# A helical minibinder for a DUF4178 domain

The target was a DUF4178 domain-containing protein from Flavobacteriaceae, and the sequence used may represent a single domain of it. Its site consisted of strands and adjoining loops, rich in aspartate and glutamate, with a few hydrophobic side chains and a lysine among them.

Target sequence: MGFFDLFKNNKEKEEKHYDPTNIKITDLEKGYLLDYDLETWTVTKMSEYDWGNNFFTREFTIESKGKKRFLHIEDDDELIITLSEELKYRKLGTTVTTYIENNGKPPKEISYQDITYYLDEEASGYYRNVEAENWEELISFDYLNEDENKCLTIEQWDENDFEASVGKTLKTFEISNILPSYNE

Starting 65-residue binder: MAELLPFMRRNMRALRDEGLEGISVSEFNARFERAAQEAGFTLAEIEALQQTSRARRLIASFTRQ

Modelled complex:
């Protein structure tokens, strides 16, 4: 019996594993290290977004020296990398927050710190920390500045539950030296 | 081609300022194609952009209004 099993097929022997000398940004996991902006960052959380129509994106929380950033990866037609940080909702200003109160959604343009952000996309979807059991529904309002290198996002989690972030797009080369911390 | 997606976004903003948000996908495409050809983009470039997942999502978001 054992001898004949050797001739079945090799399908069960082929499991994916990372090449430690060629880890791509799309292969990030919790606990990994990466270099950005002359600092080493640790991936402390991995999350997924399900935008429907088989369109998924991933978000990694990264931390260094008490700083926290969110690295959003859209790997679809092309690889789009966005690095952002939390913006407290009230920091959007009373013009924006009052508009949301009166209209139930953010305005088409937002001025923040002398930058005009134009609404680019509104999308409904679901979010999950990959370690959690349940998905949470949200609506994301994604804004870009005129040069399209800076972004602002407003996420609505419930009628009165809004979160914001500001960030920028990155080139792939700005993230380097990706290492799995466990397999050092 | 590198300039065409930003051009589409500017075209969307102009249409929005004119109160033309929420037009059909067909009407948006007709207006965008005309504007882009007048600006010097080839039909091949325009069609290539319109087939991308990114552009289709932006158009759907704009026309849903």
């Amino acid at each position: 019996m054992g001898f004949f099993d050797l001739f079945k097929n090799n399908k069960e022997k082929e499991e994916k594993h990372y090449d430690p000398t060629n880890i791509k940004i799309t292969d990030l996991e919790k606990g990994y290290l990466l270099d950005y902006d002359l600092e080493t960052w640790t991936v402390t959380k991995m999350s997924e977004y399900d935008w429907g129509n088989n369109f998924f994106t991933r978000e990694f929380t990264i931390e260094s020296k008490g700083k926290k950033r969110f690295l959003h990866i859209e790997d679809d037609d092309e690889l789009i990398i966005t690095l952002s940080e939390e913006l407290k909702y009230r920091k959007l200003g009373t013009t924006v927050t009052t508009y949301i109160e009166n209209n139930g959604k953010p305005p088409k343009e937002i001025s923040y710190q002398d930058i005009t952000y134009y609404l680019d996309e509104e999308a409904s979807g679901y979010y999950r920390n990959v370690e959690a059991e349940n998905w949470e529904e949200l609506i994301s309002f994604d804004y870009l500045n005129e040069d399209e290198n800076k972004c602002l996002t407003i996420e609505q989690w419930d009628e009165n539950d809004f979160e914001a972030s500001v960030g920028k797009t990155l080139k792939t080369f700005e993230i380097s030296n990706i290492l799995p911390s466990y397999n050092e | 081609m590198a300039e065409l997606l930003p051009f589409m976004r500017r075209n969307m903003r102009a249409l929005r300022d004119e109160g033309l948000e929420g037009i059909s996908v067909s009407e948006f495409n007709a207006r965008f194609e005309r504007a882009a050809q007048e600006a010097g983009f080839t039909l091949a470039e325009i069609e290539a952009l319109q087939q991308t997942s990114r552009a289709r999502r932006l158009i759907a978001s704009f026309t849903r209004q």

Binder helix 1 lay against target Tyr118, Asp120, Leu144 and Glu148, close to Lys108. Helix 4 met target Phe55, Glu74, the Asp76–Asp77 loop and the Asp120–Glu122 strand segment. All structures and outcomes here were computed, with no binding measurements behind them. Each design was made from, and compared with, the best one so far, called the current lead.

## Arg9Gly/Thr52Arg/Ser53Tyr

Arg9Gly/Thr52Arg/Ser53Tyr was predicted to bind far worse than the starting design. In helix 1, Arg9 had rested on target Leu144 and formed salt bridges with Asp120 and Glu148. Loop residue Thr52 had grazed target Asp77, while Ser53 in helix 4 had hydrogen-bonded to Asp76. The variant could not be placed reliably, and no single change could be blamed.

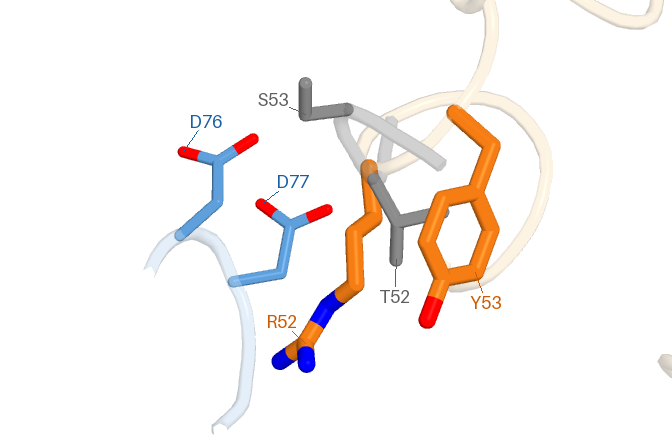
Ser53Tyr and Thr52Arg are overlaid on the earlier pose near Asp76 and Asp77, with old side chains gray, new ones orange and target residues blue. Each close-up shows one of several predicted models, with close polar atoms joined by dashes; the text follows the consensus of the predictions, so the two can differ.

## Arg13Asn/Thr52Arg/Gln65Trp

Arg13Asn/Thr52Arg/Gln65Trp was computed to be strongly unfavorable. Arg13 in helix 1 had lain against target Tyr118, whereas Thr52 and the terminal Gln65 had made only glancing contacts. Losing the arginine may have mattered, but the variant's binding geometry was uncertain and the changes were not separated here.

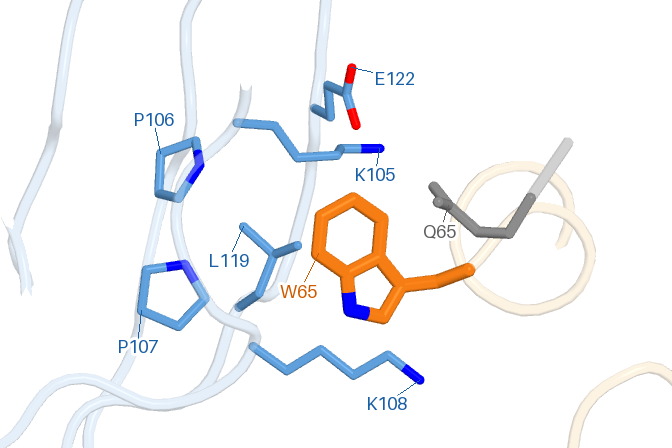
Gln65Trp is shown with target residues including Lys105, Lys108 and Glu122.

## Pro6Lys/Glu21Asp/Asn29Phe

Pro6Lys/Glu21Asp/Asn29Phe was predicted to weaken binding. Pro6 in helix 1 had touched target Glu148, and loop residue Glu21 had paired with target Lys108. Asn29 in helix 2 had no consistent partner. Without a dependable model of the new complex, the cause remained open.

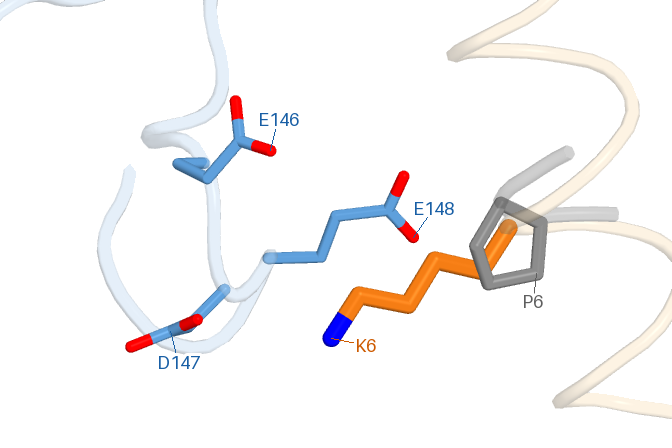
Pro6Lys is shown beside target Glu146, Asp147 and Glu148.

## Pro6Lys/Asp17Arg/Asn29Phe

Pro6Lys/Asp17Arg/Asn29Phe was predicted to be deleterious. Lys6 lay against target Asp147 and Glu148, and binder Arg10 gained a salt bridge to Glu146. Replacing Asp17 in helix 1 removed a negative charge near target Glu109, although neither Arg17 nor Phe29 found a partner. These seemingly helpful or harmless shifts did not explain the result.

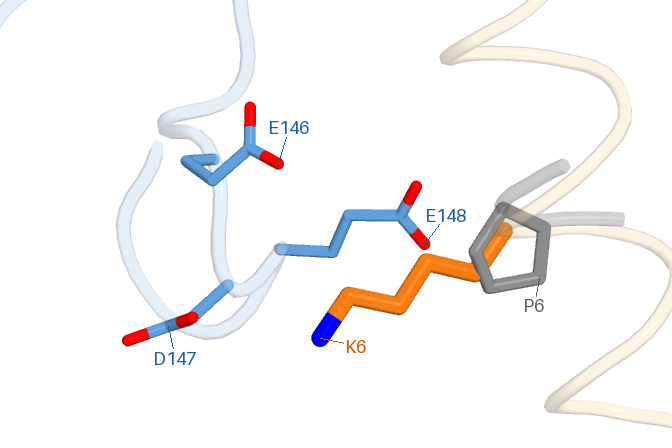
The Pro6Lys change appears with target Glu146, Asp147 and Glu148.

## Pro6Lys

Pro6Lys alone was predicted to bind worse. Lysine kept the contact with target Glu148 without forming a salt bridge, and binder Arg10 again paired with Glu146. The contacts offered no clear cause, but adding positive charge beside an acidic loop was evidently not enough.

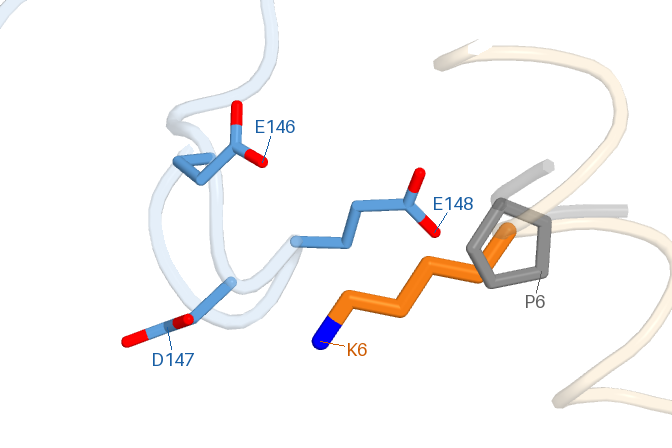
Target Glu146, Asp147 and Glu148 are drawn near Pro6Lys.

## Arg13Ala

Arg13Ala was predicted to weaken binding greatly, and no reliable bound arrangement emerged. Arginine's long chain and flat, charged tip suit an aromatic ring such as target Tyr118, and alanine offers neither. This single change suggested that the contact was important, consistent with the earlier design containing Arg13Asn.

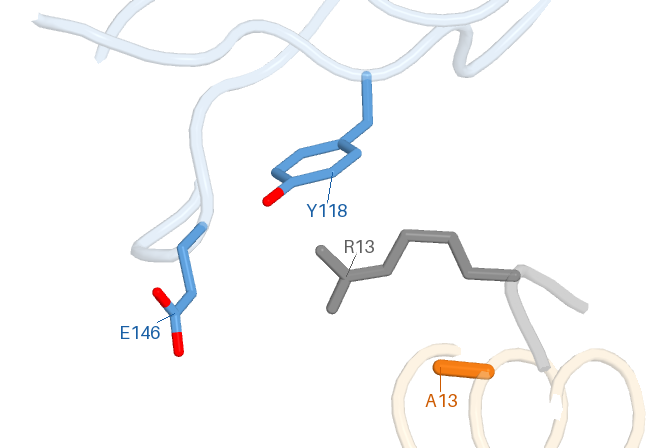
Arg13Ala is shown with target Tyr118 and Glu146.

## Ser53Ala

Ser53Ala was computed to be highly unfavorable, leaving the binder's placement uncertain. Serine had made a side-chain hydrogen bond to target Asp76 and a backbone one to Asp77. Because alanine lacks only the hydroxyl, that group probably helped anchor helix 4 to the acidic loop.

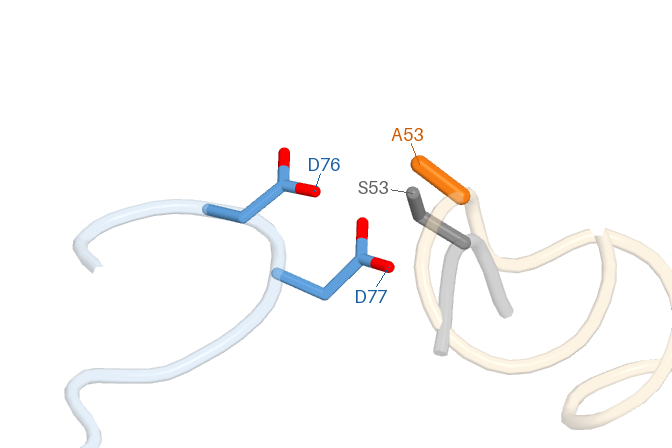
Ser53Ala appears beside target Asp76 and Asp77.

## Glu21Trp

The Glu21Trp design was predicted to bind worse. Tryptophan rested against target Lys108, where glutamate had formed a salt bridge. A bulky neutral ring was apparently a poorer partner for this lysine than a carboxylate.

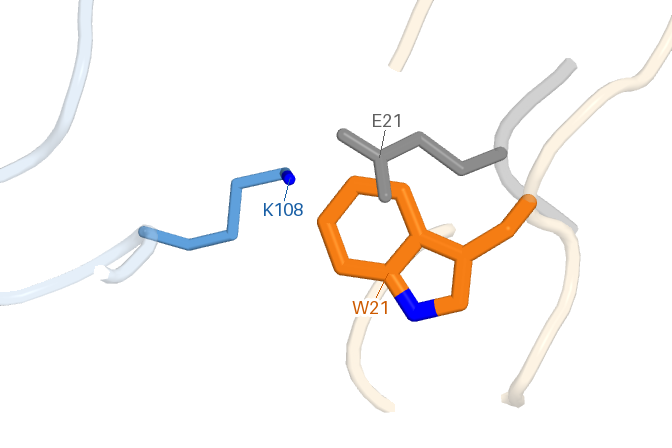
Glu21Trp is shown with target Lys108.

## Pro6Arg/Ala30Ser/Ser61Asn

Pro6Arg/Ala30Ser/Ser61Asn was computed to be unfavorable. Arg6 still touched target Glu148 and added a hydrogen bond to the Asp147 backbone, while binder Arg10 paired with Glu146. In helix 4, Asn61 reproduced serine's contacts with target Glu121 and the Glu122 backbone. Position 30 in helix 2 had no lasting contact before or after. Nothing in these contacts accounted for the decline.

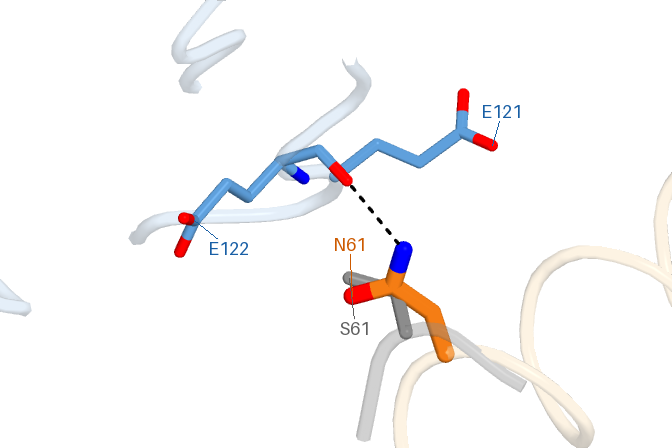
Ser61Asn is drawn with target Glu121 and Glu122.

## Glu21Gln/Arg57Tyr/Arg64Thr

Glu21Gln/Arg57Tyr/Arg64Thr was predicted to be severely deleterious. In helix 4, Arg57 had lain on target Phe55 while pairing with Glu74, Asp76 and Glu121, and Arg64 had hydrogen-bonded to the Glu122 backbone. Tyrosine could not supply Arg57's charge, nor glutamine the charge that paired Glu21 with target Lys108. Any of these losses could have contributed, and the new complex was too uncertain to interpret.

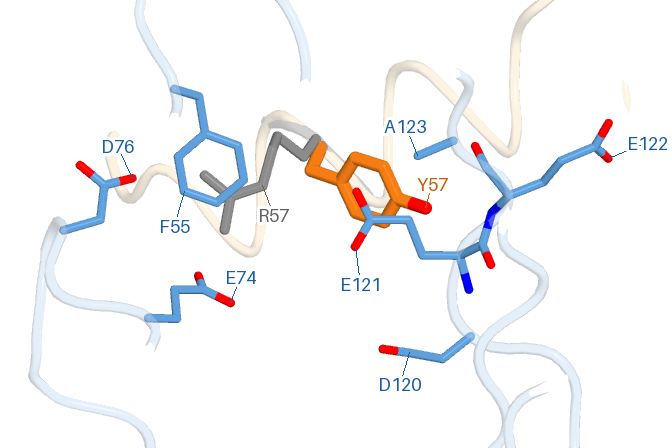
Arg57Tyr is overlaid on the earlier pose among target residues including Phe55, Glu74, Asp76 and Glu121.

## Arg16His

Arg16His was predicted to weaken binding. Arg16 in helix 1 had packed against target Lys108 despite their like charges, whereas histidine scarcely reached it. Binder Glu21 also lost its salt bridge to Lys108, and binder Ser61 its packing with Glu121. These losses may have outweighed any relief from repulsion, including that between binder Asp17 and target Glu109.

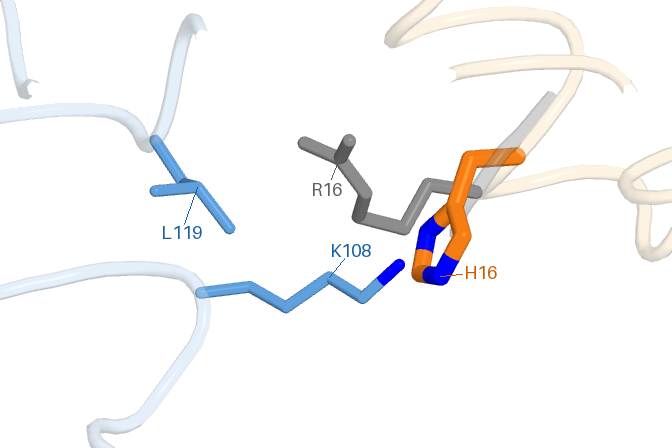
Arg16His appears with target Lys108 and Leu119.

## Glu21Asp

Glu21Asp alone was predicted to bind better, and it replaced the starting design as the current lead. Aspartate preserved the salt bridge to target Lys108 with a side chain one methylene shorter. Reduced flexibility may have helped, although the contact itself did not explain the gain.

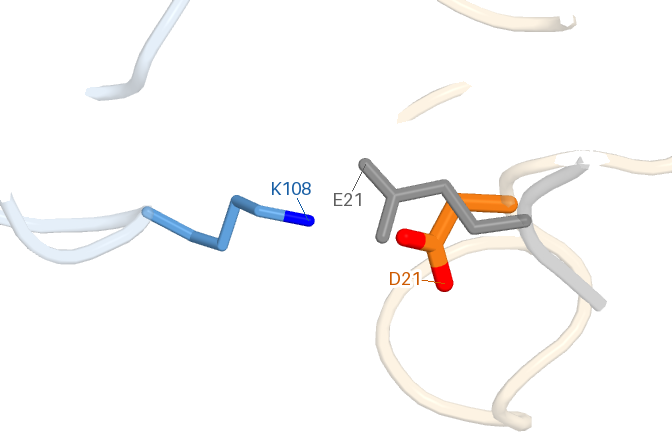
Glu21Asp is shown beside target Lys108.

## Ser53Arg/Arg54Phe/Arg57Val

Ser53Arg/Arg54Phe/Arg57Val was predicted to bind far worse. In the current lead, Arg54 had paired with target Glu74 and touched Ile80, while Arg57 had paired with Glu74 and Asp76. The changes removed these salt bridges along with the Ser53 hydroxyl. No trustworthy pose remained, suggesting that a new arginine could not compensate for dismantling this polar network on helix 4.

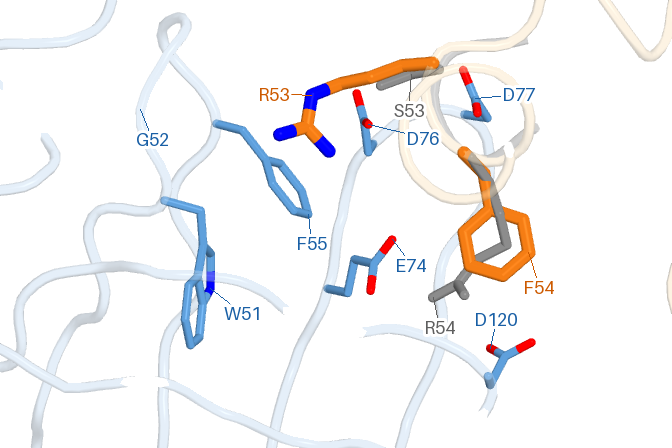
Arg54Phe and Ser53Arg are overlaid on the earlier pose near target Phe55, Glu74, Asp76 and Asp77.

## Pro6Arg

Pro6Arg was computed to be unfavorable. Arginine retained the contact with target Glu148, formed a salt bridge to Asp147 and hydrogen-bonded to the Glu146 and Asp147 backbones. Binder Arg10 also paired with Glu146. The added contacts left the outcome unexplained, a caution against judging a design by contacts alone.

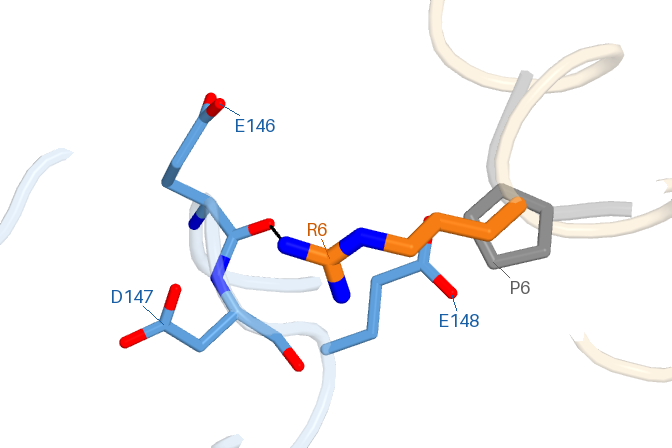
Pro6Arg is drawn with target Glu146, Asp147 and Glu148.

## Met12Ile/Asp17Ala/Arg54Lys

Met12Ile/Asp17Ala/Arg54Lys was predicted to strengthen binding greatly and became the current lead, with Glu21Asp retained. Lys54 kept the salt bridge to target Glu74 and the backbone hydrogen bond to Asp77, trading contact with Ile80 for a salt bridge to Glu121. Ala17 removed the like charge near target Glu109, while position 12 in helix 1 remained without a steady partner.

Elsewhere, binder Thr52 settled against target Asp77, and binder Asp21 lost its pairing with Lys108. Better charge matching at positions 17 and 54 was a plausible explanation, but none of the three changes was tested alone.

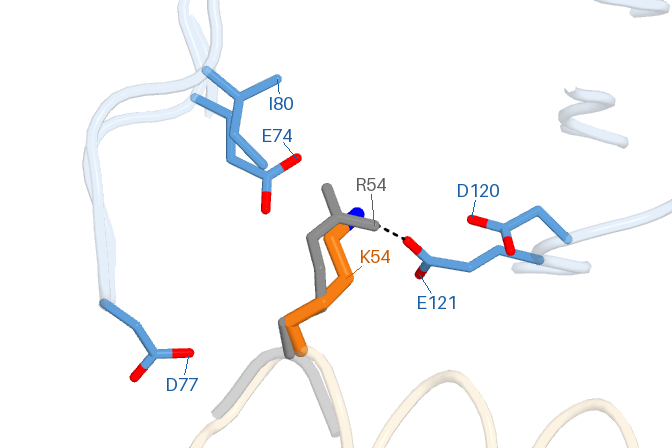
Arg54Lys is shown among target Glu74, Asp77, Ile80, Asp120 and Glu121.

## Phe62Ala

Phe62Ala was predicted to be neutral and was not kept. Neither side chain at this helix 4 position consistently touched the target, which probably explained the tolerance. Binder Arg57 gained packing against target Glu121 without evident benefit.

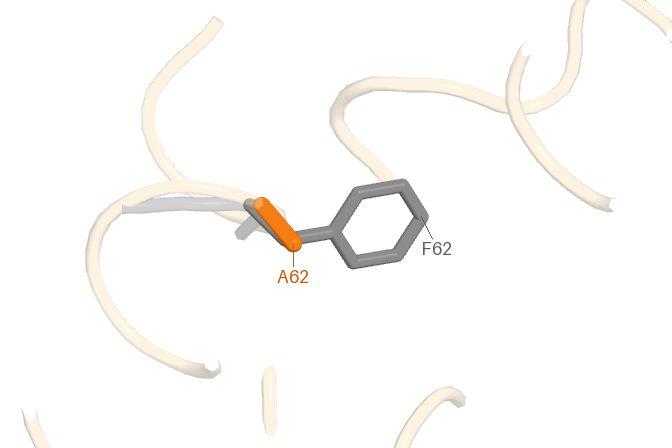
Phe62Ala is shown with no target residue near enough to draw.

## Pro6Lys on the current lead

Pro6Lys was now predicted to be neutral and was not carried forward. Lysine touched target Glu148 as proline had, and binder Arg57 gained packing against Glu121. Its earlier predicted penalty therefore seemed to depend on the surrounding sequence.

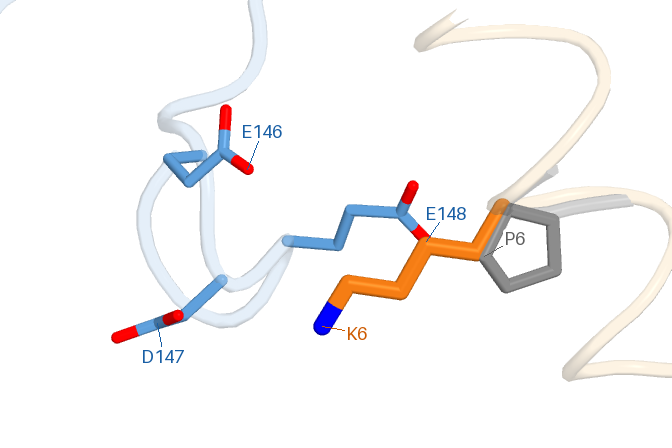
Pro6Lys appears next to target Glu146, Asp147 and Glu148.

## The final design and what the target favors

The best design was Met12Ile/Asp17Ala/Glu21Asp/Arg54Lys. It had a confidently modelled interface and was predicted to bind far better than the start.

Final sequence: MAELLPFMRRNIRALRAEGLDGISVSEFNARFERAAQEAGFTLAEIEALQQTSKARRLIASFTRQ

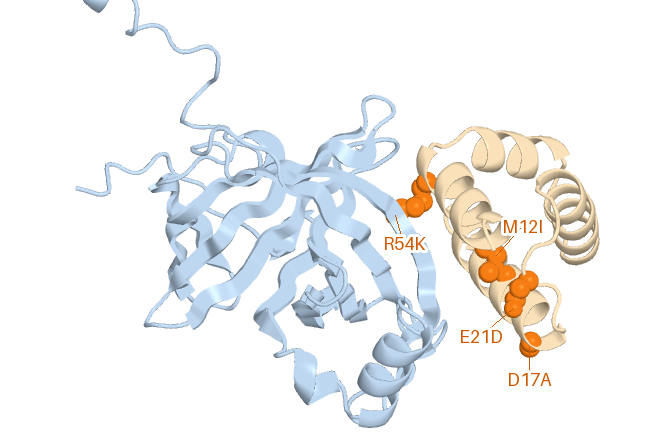
The final complex is shown with the target pale blue, the binder pale orange and side chains that differ from the start as orange spheres.

The predictions favored a binder that met the target's acids with well-placed positive charges and hydrogen-bond donors. Single changes gave the clearest support to binder Arg13, a long cationic side chain against target Tyr118, and Ser53, a small hydroxyl donor to Asp76. Arg16 was also preferred to histidine. Evidence from combined changes pointed to arginine at binder position 9 for target Asp120 and Glu148, and to lysine at 54 and arginine at 57 for the acids around Glu74.

At the binder's periphery, the predictions favored aspartate at 21, and the best design had a small neutral residue at 17. They argued against stripping the Ser53 hydroxyl, replacing the central basic residues with neutral ones or putting tryptophan at 21. Extra positive charge at position 6 never brought a predicted gain, even beside an acidic loop.